Side-chain swaps in a minibinder against a RovC-like DNA-binding domain

The target is the T6SS transcription factor RovC-like DNA binding domain-containing protein from Alphaproteobacteria.

Target sequence: MSATGTTPIADLAPQSDDLTDYDHAHMTLYLRLYDAAESGASLQEVGEILFGIDAAKEPERAKRMYDSHLARARWMTEHGYRKLLEGGNG

Starting binder sequence: LREQRRELREIRMDFERERGKRHAQARLLYAMAFMTLGEMRRLKREASPENRRELERLMRDLKALMAEIEKAIAEAEAREAAERRAAQ

Predicted starting complex, target first:
């Protein structure tokens, strides 16, 4: 089965400076992807388990999905969180 | 409403699973909780009386969970800072 969310996953995660509705719909995906990357999971494993695609058949797509979503997850832990704290204090 | 209940359970379960790990995962969970709370607030504006009461309960629980996540992040940051001082 695909990742924990049932909402369609795009090939490229957003690159907005703000959290988006897409991010909200896929937060569990970002968490699982971050965990998988820390655990050293292969692109094939991640593609199948989290994105629901076969990296052997669609390697460029799998890599785009992996790279963009992982970068977005990292952005959220570094910059997005700080923005939420600054805005949330208001 | 069933969606929001599921999201709260998932955030809670994920937080318990990630407890004790580095604070990066907790920051992701905080962001998820923040967005989920916003969606609950939007839904509450148009909710029936029954759904409004349930949303208010879920929002209280989610806010409490967010406070727990914030505390975990602060404790991890304090631990790292203390380790840095001890190593000097």
């Amino acid at each position: 089965m695909s990742a924990t969310g049932t909402t369609p996953i795009a090939d490229l995660a957003p690159q907005s400076d703000d959290l988006t509705d897409y991010d909200h719909a896929h937060m569990t995906l970002y968490l699982r992807l971050y965990d998988a990357a820390e655990s050293g999971a292969s692109l094939q494993e991640v593609g199948e388990i989290l994105f629901g695609i076969d990296a052997a058949k669609e390697p460029e797509r799998a890599k785009r999905m992996y790279d963009s979503h992982l970068a977005r997850a990292r952005w959220m832990t570094e910059h997005g969180y700080r923005k939420l704290l600054e805005g949330g204090n208001g | 409403l069933r969606e929001q209940r599921r999201e709260l359970r998932e955030i809670r379960m994920d937080f318990e699973r990630e407890r004790g790990k580095r604070h990066a995962q907790a920051r992701l969970l905080y962001a998820m909780a923040f967005m989920t709370l916003g969606e609950m607030r939007r839904l509450k504006r148009e909710a029936s009386p029954e759904n409004r009461r349930e949303l208010e309960r879920l929002m209280r629980d989610l806010k409490a969970l967010m406070a727990e996540i914030e505390k975990a992040i602060a404790e991890a940051e304090a631990r790292e800072a203390a380790e840095r001082r001890a190593a000097q």

All structures and binding effects described here are predicted by computation, and none has been measured.

The first variant, Gln25→Arg, is predicted to be a better binder. On the binder's second helix, Gln25 lies against the target's Leu31 and Tyr34 and hydrogen-bonds to its Asp35 and Glu38. Arginine keeps the packing and replaces those bonds with a salt bridge to Asp35, which apparently outweighs the nearby positive charge of target Arg32. The binder's Ala31 and Met32 also gain packing, while its first helix loses some. This becomes the best design so far.

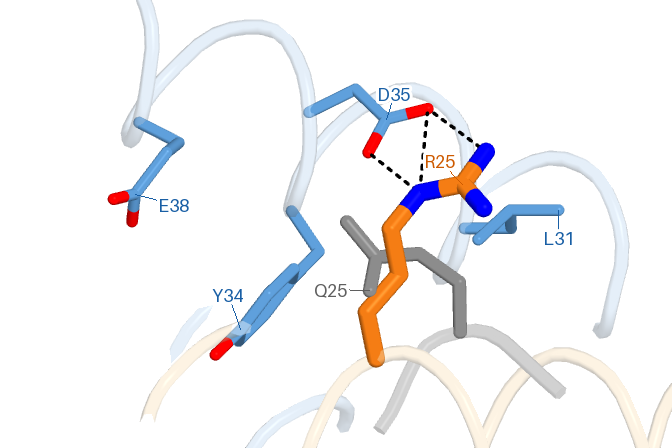
Gln25→Arg, with the old side chain in gray, the new one in orange, and target Leu31, Tyr34, Asp35 and Glu38 in blue. Throughout, dashed lines are the polar contacts of just the one model drawn; the discussion ignores those that don't recur across predictions.

Ala31→Ile is computed to enhance affinity. The alanine, also on the second helix, reaches only the target's Met27. Isoleucine keeps that contact and extends to target Leu19, Met76, Tyr81 and Leu84. These side chains seem to line a hydrophobic hollow that a methyl group leaves mostly empty, and filling it would bury more nonpolar surface. Ile31 is carried forward with Arg25.

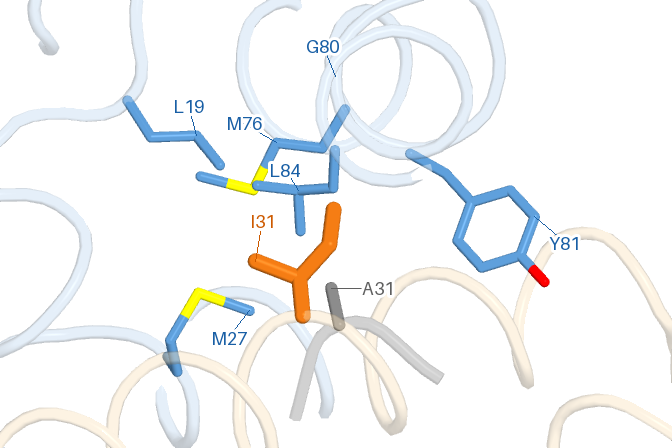
Ala31→Ile among target Leu19, Met27, Met76, Gly80, Tyr81 and Leu84.

Once Leu28→Phe is made, the binder is expected to grip the target far more loosely than the best design so far does. Leu28, a helical turn from binder Ile31, nestles among the target's Leu31, Tyr34, Ala73, Met76 and Thr77. Phenylalanine touches all of these and target Tyr30 too, but binder Arg22 loses its salt bridges to target Asp35 and Glu38, and binder Arg25 leaves target Tyr34. The rigid ring is probably too bulky to fit without disturbing its neighbors. Leucine stays.

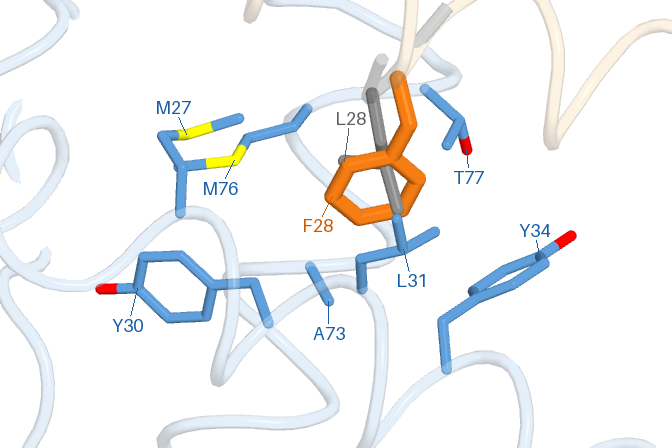
Leu28→Phe with target Tyr30, Leu31, Tyr34, Ala73, Met76 and Thr77.

If the binder takes Arg25→Leu, it is predicted to bind less strongly. Leucine still rests against the target's Tyr34 and Asp35, but it loses contact with target Leu31 and cannot form the salt bridge to Asp35. A nonpolar side chain beside a carboxylate offers it neither a countercharge nor a hydrogen bond, which likely explains the loss. The swap is dropped.

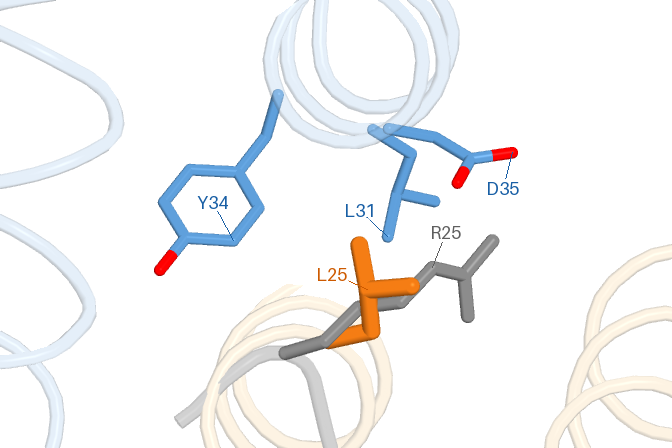
Arg25→Leu beside target Leu31, Tyr34 and Asp35.

For the variant Arg6→Lys, modelled affinity is similar to that of the best design so far. Neither side chain makes a lasting contact with the target from this position on the first helix, and the positive charge is conserved. Arg6 is retained.

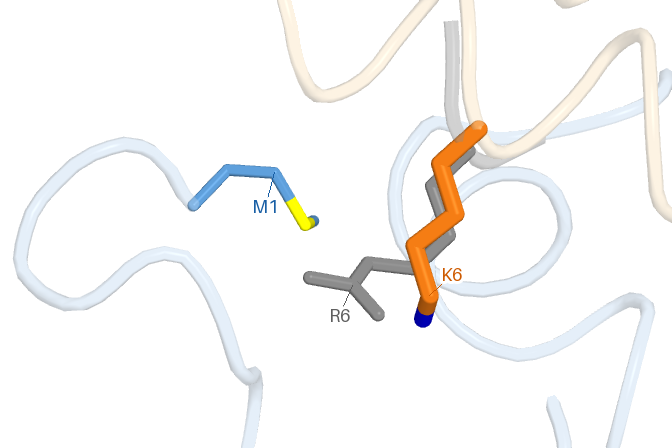
Arg6→Lys, shown with target Met1.

With Glu3→Met, predicted affinity stays about where it was. Exchanging an acid for a nonpolar side chain is a bigger chemical change, but near the start of the first helix neither residue engages the target steadily. The design keeps Glu3.

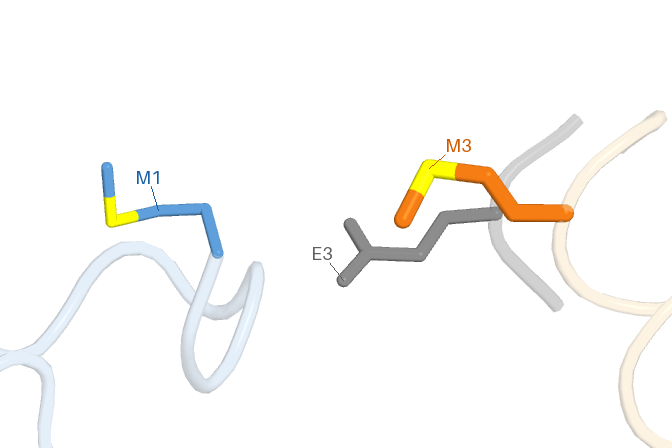
Glu3→Met, shown with target Met1.

The Ile73→Phe variant is predicted to be a much worse binder. Ile73 reaches from the third helix to lie against the target's Tyr81, whereas phenylalanine only grazes that ring. Binder Tyr30 also loses its packing on Tyr81, and binder Arg22 its salt bridge to target Asp35. A new hydrogen bond from binder Arg27 to Tyr81 evidently does not compensate. The larger residue may disrupt a close fit around the target tyrosine, and Ile73 remains.

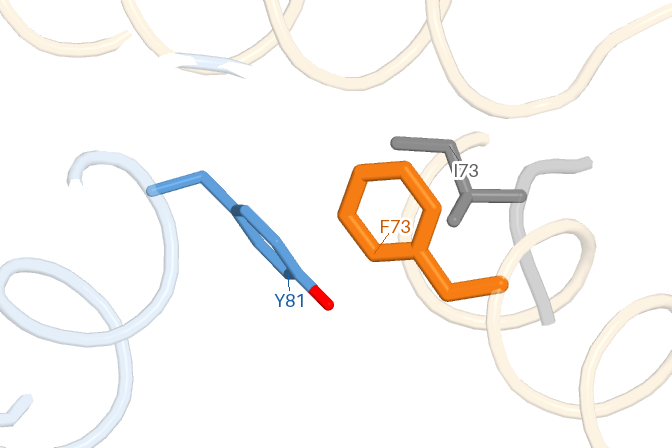
Ile73→Phe next to target Tyr81.

Met32→Trp is modelled as affinity-enhancing. From the second helix, methionine touches only the target's Met27, while the broad indole ring spans target Met27 and Leu31. The binder's Glu7 and Thr36 also gain hydrogen bonds to target His24. The benefit may come from covering more hydrophobic surface, from these polar contacts, or from both. Trp32 joins the best design so far.

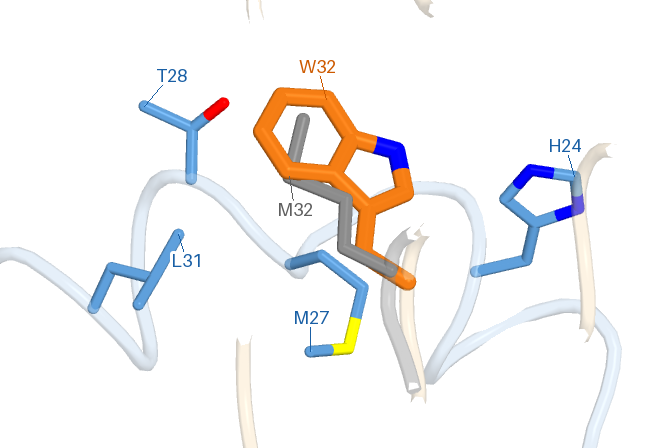
Met32→Trp with target His24, Met27, Thr28 and Leu31.

Once Arg27→Tyr/Thr36→Lys/Glu39→Lys is made, the binder is expected to hold the target far more loosely. All three sites lie on the second helix. Tyr27 preserves arginine's packing against target Thr77 and Tyr81 but loses its hydrogen bond to the Thr77 backbone. Lys36 gives up threonine's hydrogen bond to target His24, Lys39 lacks even glutamate's light touch on that histidine, and binder Glu7 lets go of it too. Lost hydrogen bonds at both sites are a plausible cause, although no single swap can be blamed. None is kept.

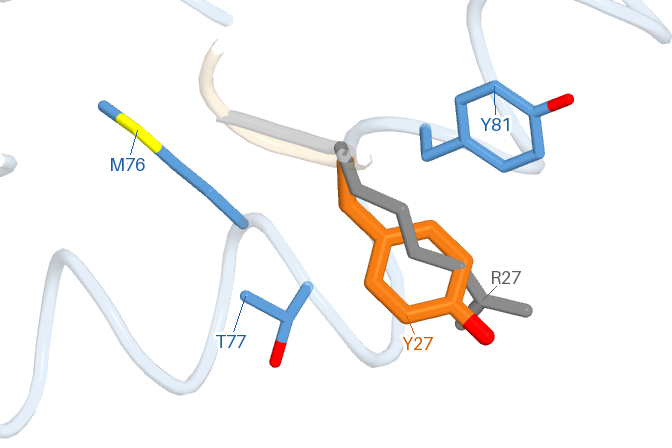
Arg27→Tyr with target Met76, Thr77 and Tyr81.

Edited by Ala24→Gly, the binder is predicted to bind more strongly. Near the start of the second helix, alanine and glycine alike only brush the target's Tyr34 and Thr77, and the contact gained lies elsewhere, between binder Tyr30 and target Leu85. The contacts do not really explain the result, though removing a methyl group might let the helix settle more comfortably. Gly24 is carried forward.

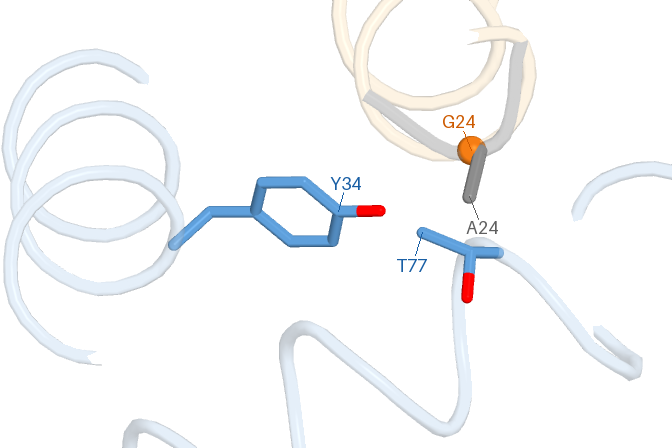
Ala24→Gly near target Tyr34 and Thr77.

For Leu28→Val, computed affinity is lower than that of the best design so far. Valine still meets the target's Leu31, Tyr34 and Met76 but falls short of its Met27, Ala73 and Thr77, which leucine reaches. Binder Gly24 gains a backbone hydrogen bond to Thr77, yet the shorter side chain probably leaves the pocket underfilled. Together with the phenylalanine result, this suggests a narrow range of acceptable sizes. Leu28 stays.

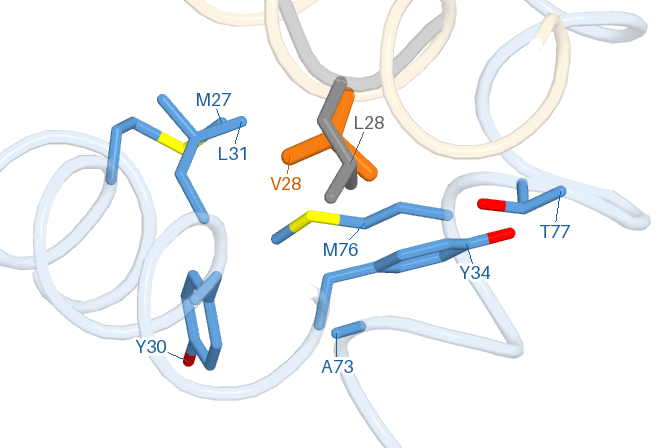
Leu28→Val among target Met27, Leu31, Tyr34, Ala73, Met76 and Thr77.

With Arg25→Gln, predicted affinity falls. Restoring the starting residue trades the salt bridge to target Asp35 for hydrogen bonds to target Asp35 and Glu38, and keeps packing only against target Tyr34. Binder Arg22 also loses its own salt bridge to Asp35. As in the first variant, this acidic patch appears to prefer a charged partner to a neutral amide. The swap is set aside.

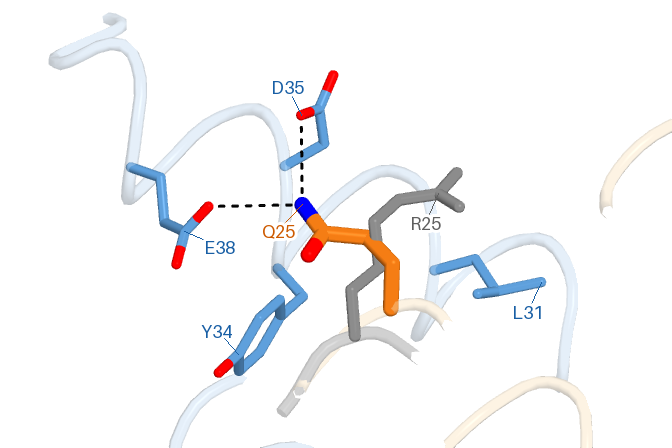
Arg25→Gln beside target Leu31, Tyr34, Asp35 and Glu38.

The variant Glu18→Tyr/Arg25→Gln/Leu29→Ile is computed to be a better binder. On the first helix, Glu18 has no stable target contact, whereas tyrosine lies across the target's Leu31 and Asp35 and hydrogen-bonds to its Arg32. Nearby, binder Asp14 gains packing on Leu31 and a salt bridge to Arg32. On the second helix, Ile29 presses against target Leu31, which leucine only skimmed, and Gln25 again exchanges a salt bridge for hydrogen bonds.

Because Arg25→Gln alone is unfavorable, the gain probably comes from Tyr18, Ile29 or the way the three residues fit together. Their shares cannot be separated, and all three enter the best design so far.

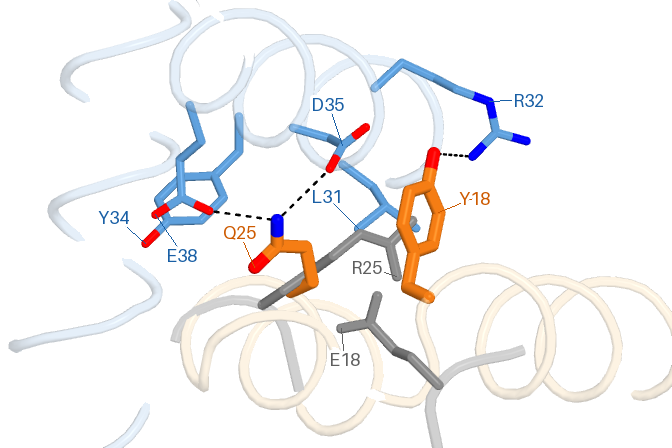
Arg25→Gln and Glu18→Tyr with target Leu31, Arg32, Tyr34, Asp35 and Glu38.

Glu39→Gln is predicted to be roughly neutral for affinity. The two side chains have nearly the same shape and both rest against the target's His24, so the negative charge seems to matter little here. A salt bridge appears between binder Arg27 and target Glu78 without a clear benefit. Glu39 is retained.

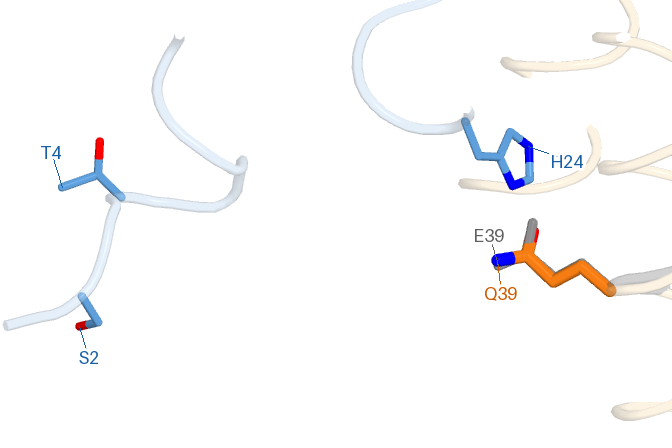
Glu39→Gln with target Ser2, Thr4 and His24.

Once Arg27→Trp is made, the modelled grip is looser than that of the best design so far. Arginine lies along the target's Thr77 and Tyr81 and donates a hydrogen bond to the Thr77 backbone. Tryptophan keeps only the Tyr81 contact, and the binder's Tyr30 and Ile73 both lose their packing on that ring. Removing a positive charge near target Arg82 apparently cannot offset these losses. Arg27 stays.

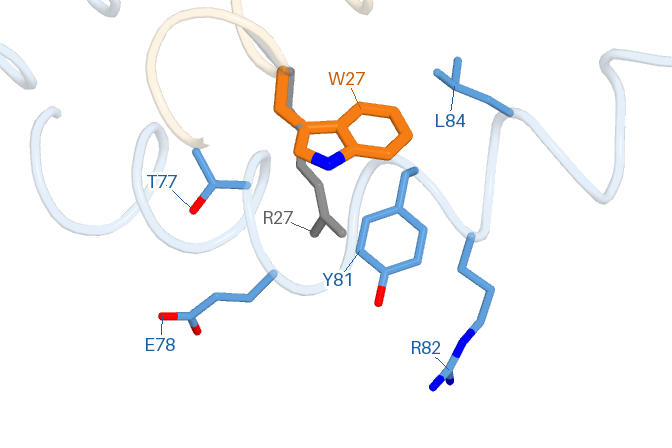
Arg27→Trp with target Thr77, Glu78, Tyr81, Arg82 and Leu84.

If the binder takes Leu28→Met, it is expected to bind about as strongly. Methionine keeps leucine's contacts with target Leu31, Tyr34, Met76 and Thr77, and exchanges target Met27 for Tyr30 and Ala73. Elsewhere, binder Trp32 gains packing and binder Gln25 loses a hydrogen bond. Being flexible and close to leucine in volume, methionine probably fits where phenylalanine is too large and valine too small. The design keeps leucine.

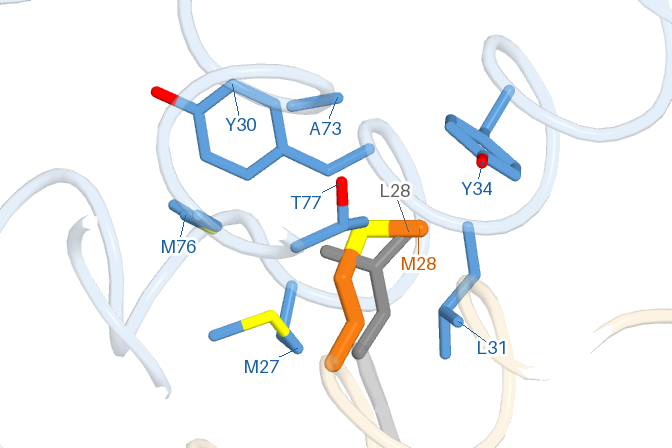
Leu28→Met among target Met27, Tyr30, Leu31, Tyr34, Ala73, Met76 and Thr77.

For Arg17→Ala, predicted affinity is similar to that of the best design so far. On the first helix, Arg17 places a positive charge near the target's Arg32, while alanine makes no persistent contact. Any repulsion between the arginines may be weak, since long surface side chains can turn toward water. The swap is not carried forward.

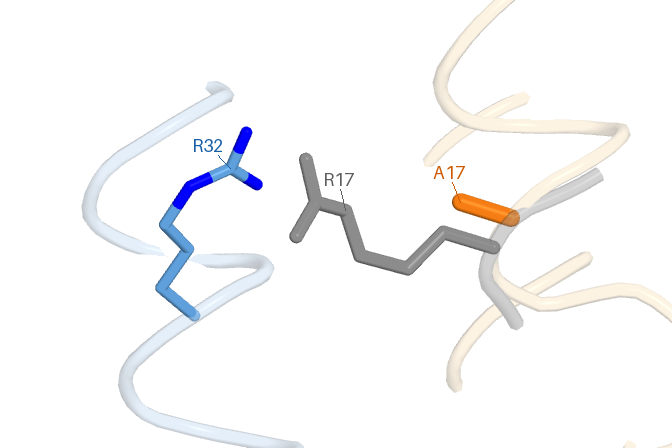
Arg17→Ala near target Arg32.

The best design overall differs from the start by Glu18→Tyr/Ala24→Gly/Leu29→Ile/Ala31→Ile/Met32→Trp, with position 25 back at glutamine. It is predicted to bind far better than the starting design, and its interface is modelled with confidence.

Final binder sequence: LREQRRELREIRMDFERYRGKRHGQARLIYIWAFMTLGEMRRLKREASPENRRELERLMRDLKALMAEIEKAIAEAEAREAAERRAAQ

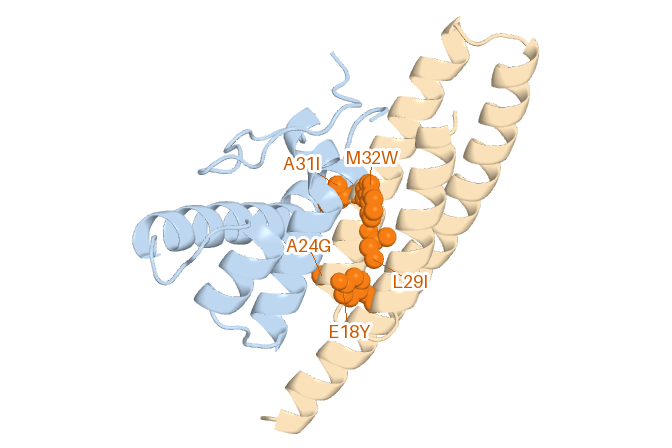
The final complex, with the target in pale blue, the binder in pale orange, and side chains that differ from the start as orange spheres.

The predictions favor a binder whose second helix lays well-fitted hydrophobic side chains against the target: leucine or methionine at 28, isoleucine over alanine at 31, and tryptophan over methionine at 32. They also favor glycine over alanine at 24 and, on the third helix, isoleucine at 73 against target Tyr81.

Around this core, the predictions favor polar partners. Binder Arg27 bonds to the backbone of target Thr77, and binder Thr36 to target His24, although Thr36 is never varied alone. At binder position 25, facing target Asp35 and Glu38, arginine does best among the single swaps, while glutamine serves in the favored combination with Tyr18 and Ile29. The swaps tried singly at binder positions 3, 6, 17 and 39 matter little. The predictions argue against phenylalanine at 28 or 73, valine at 28, leucine at 25, tryptophan at 27, and tyrosine at 27 combined with lysines at 36 and 39.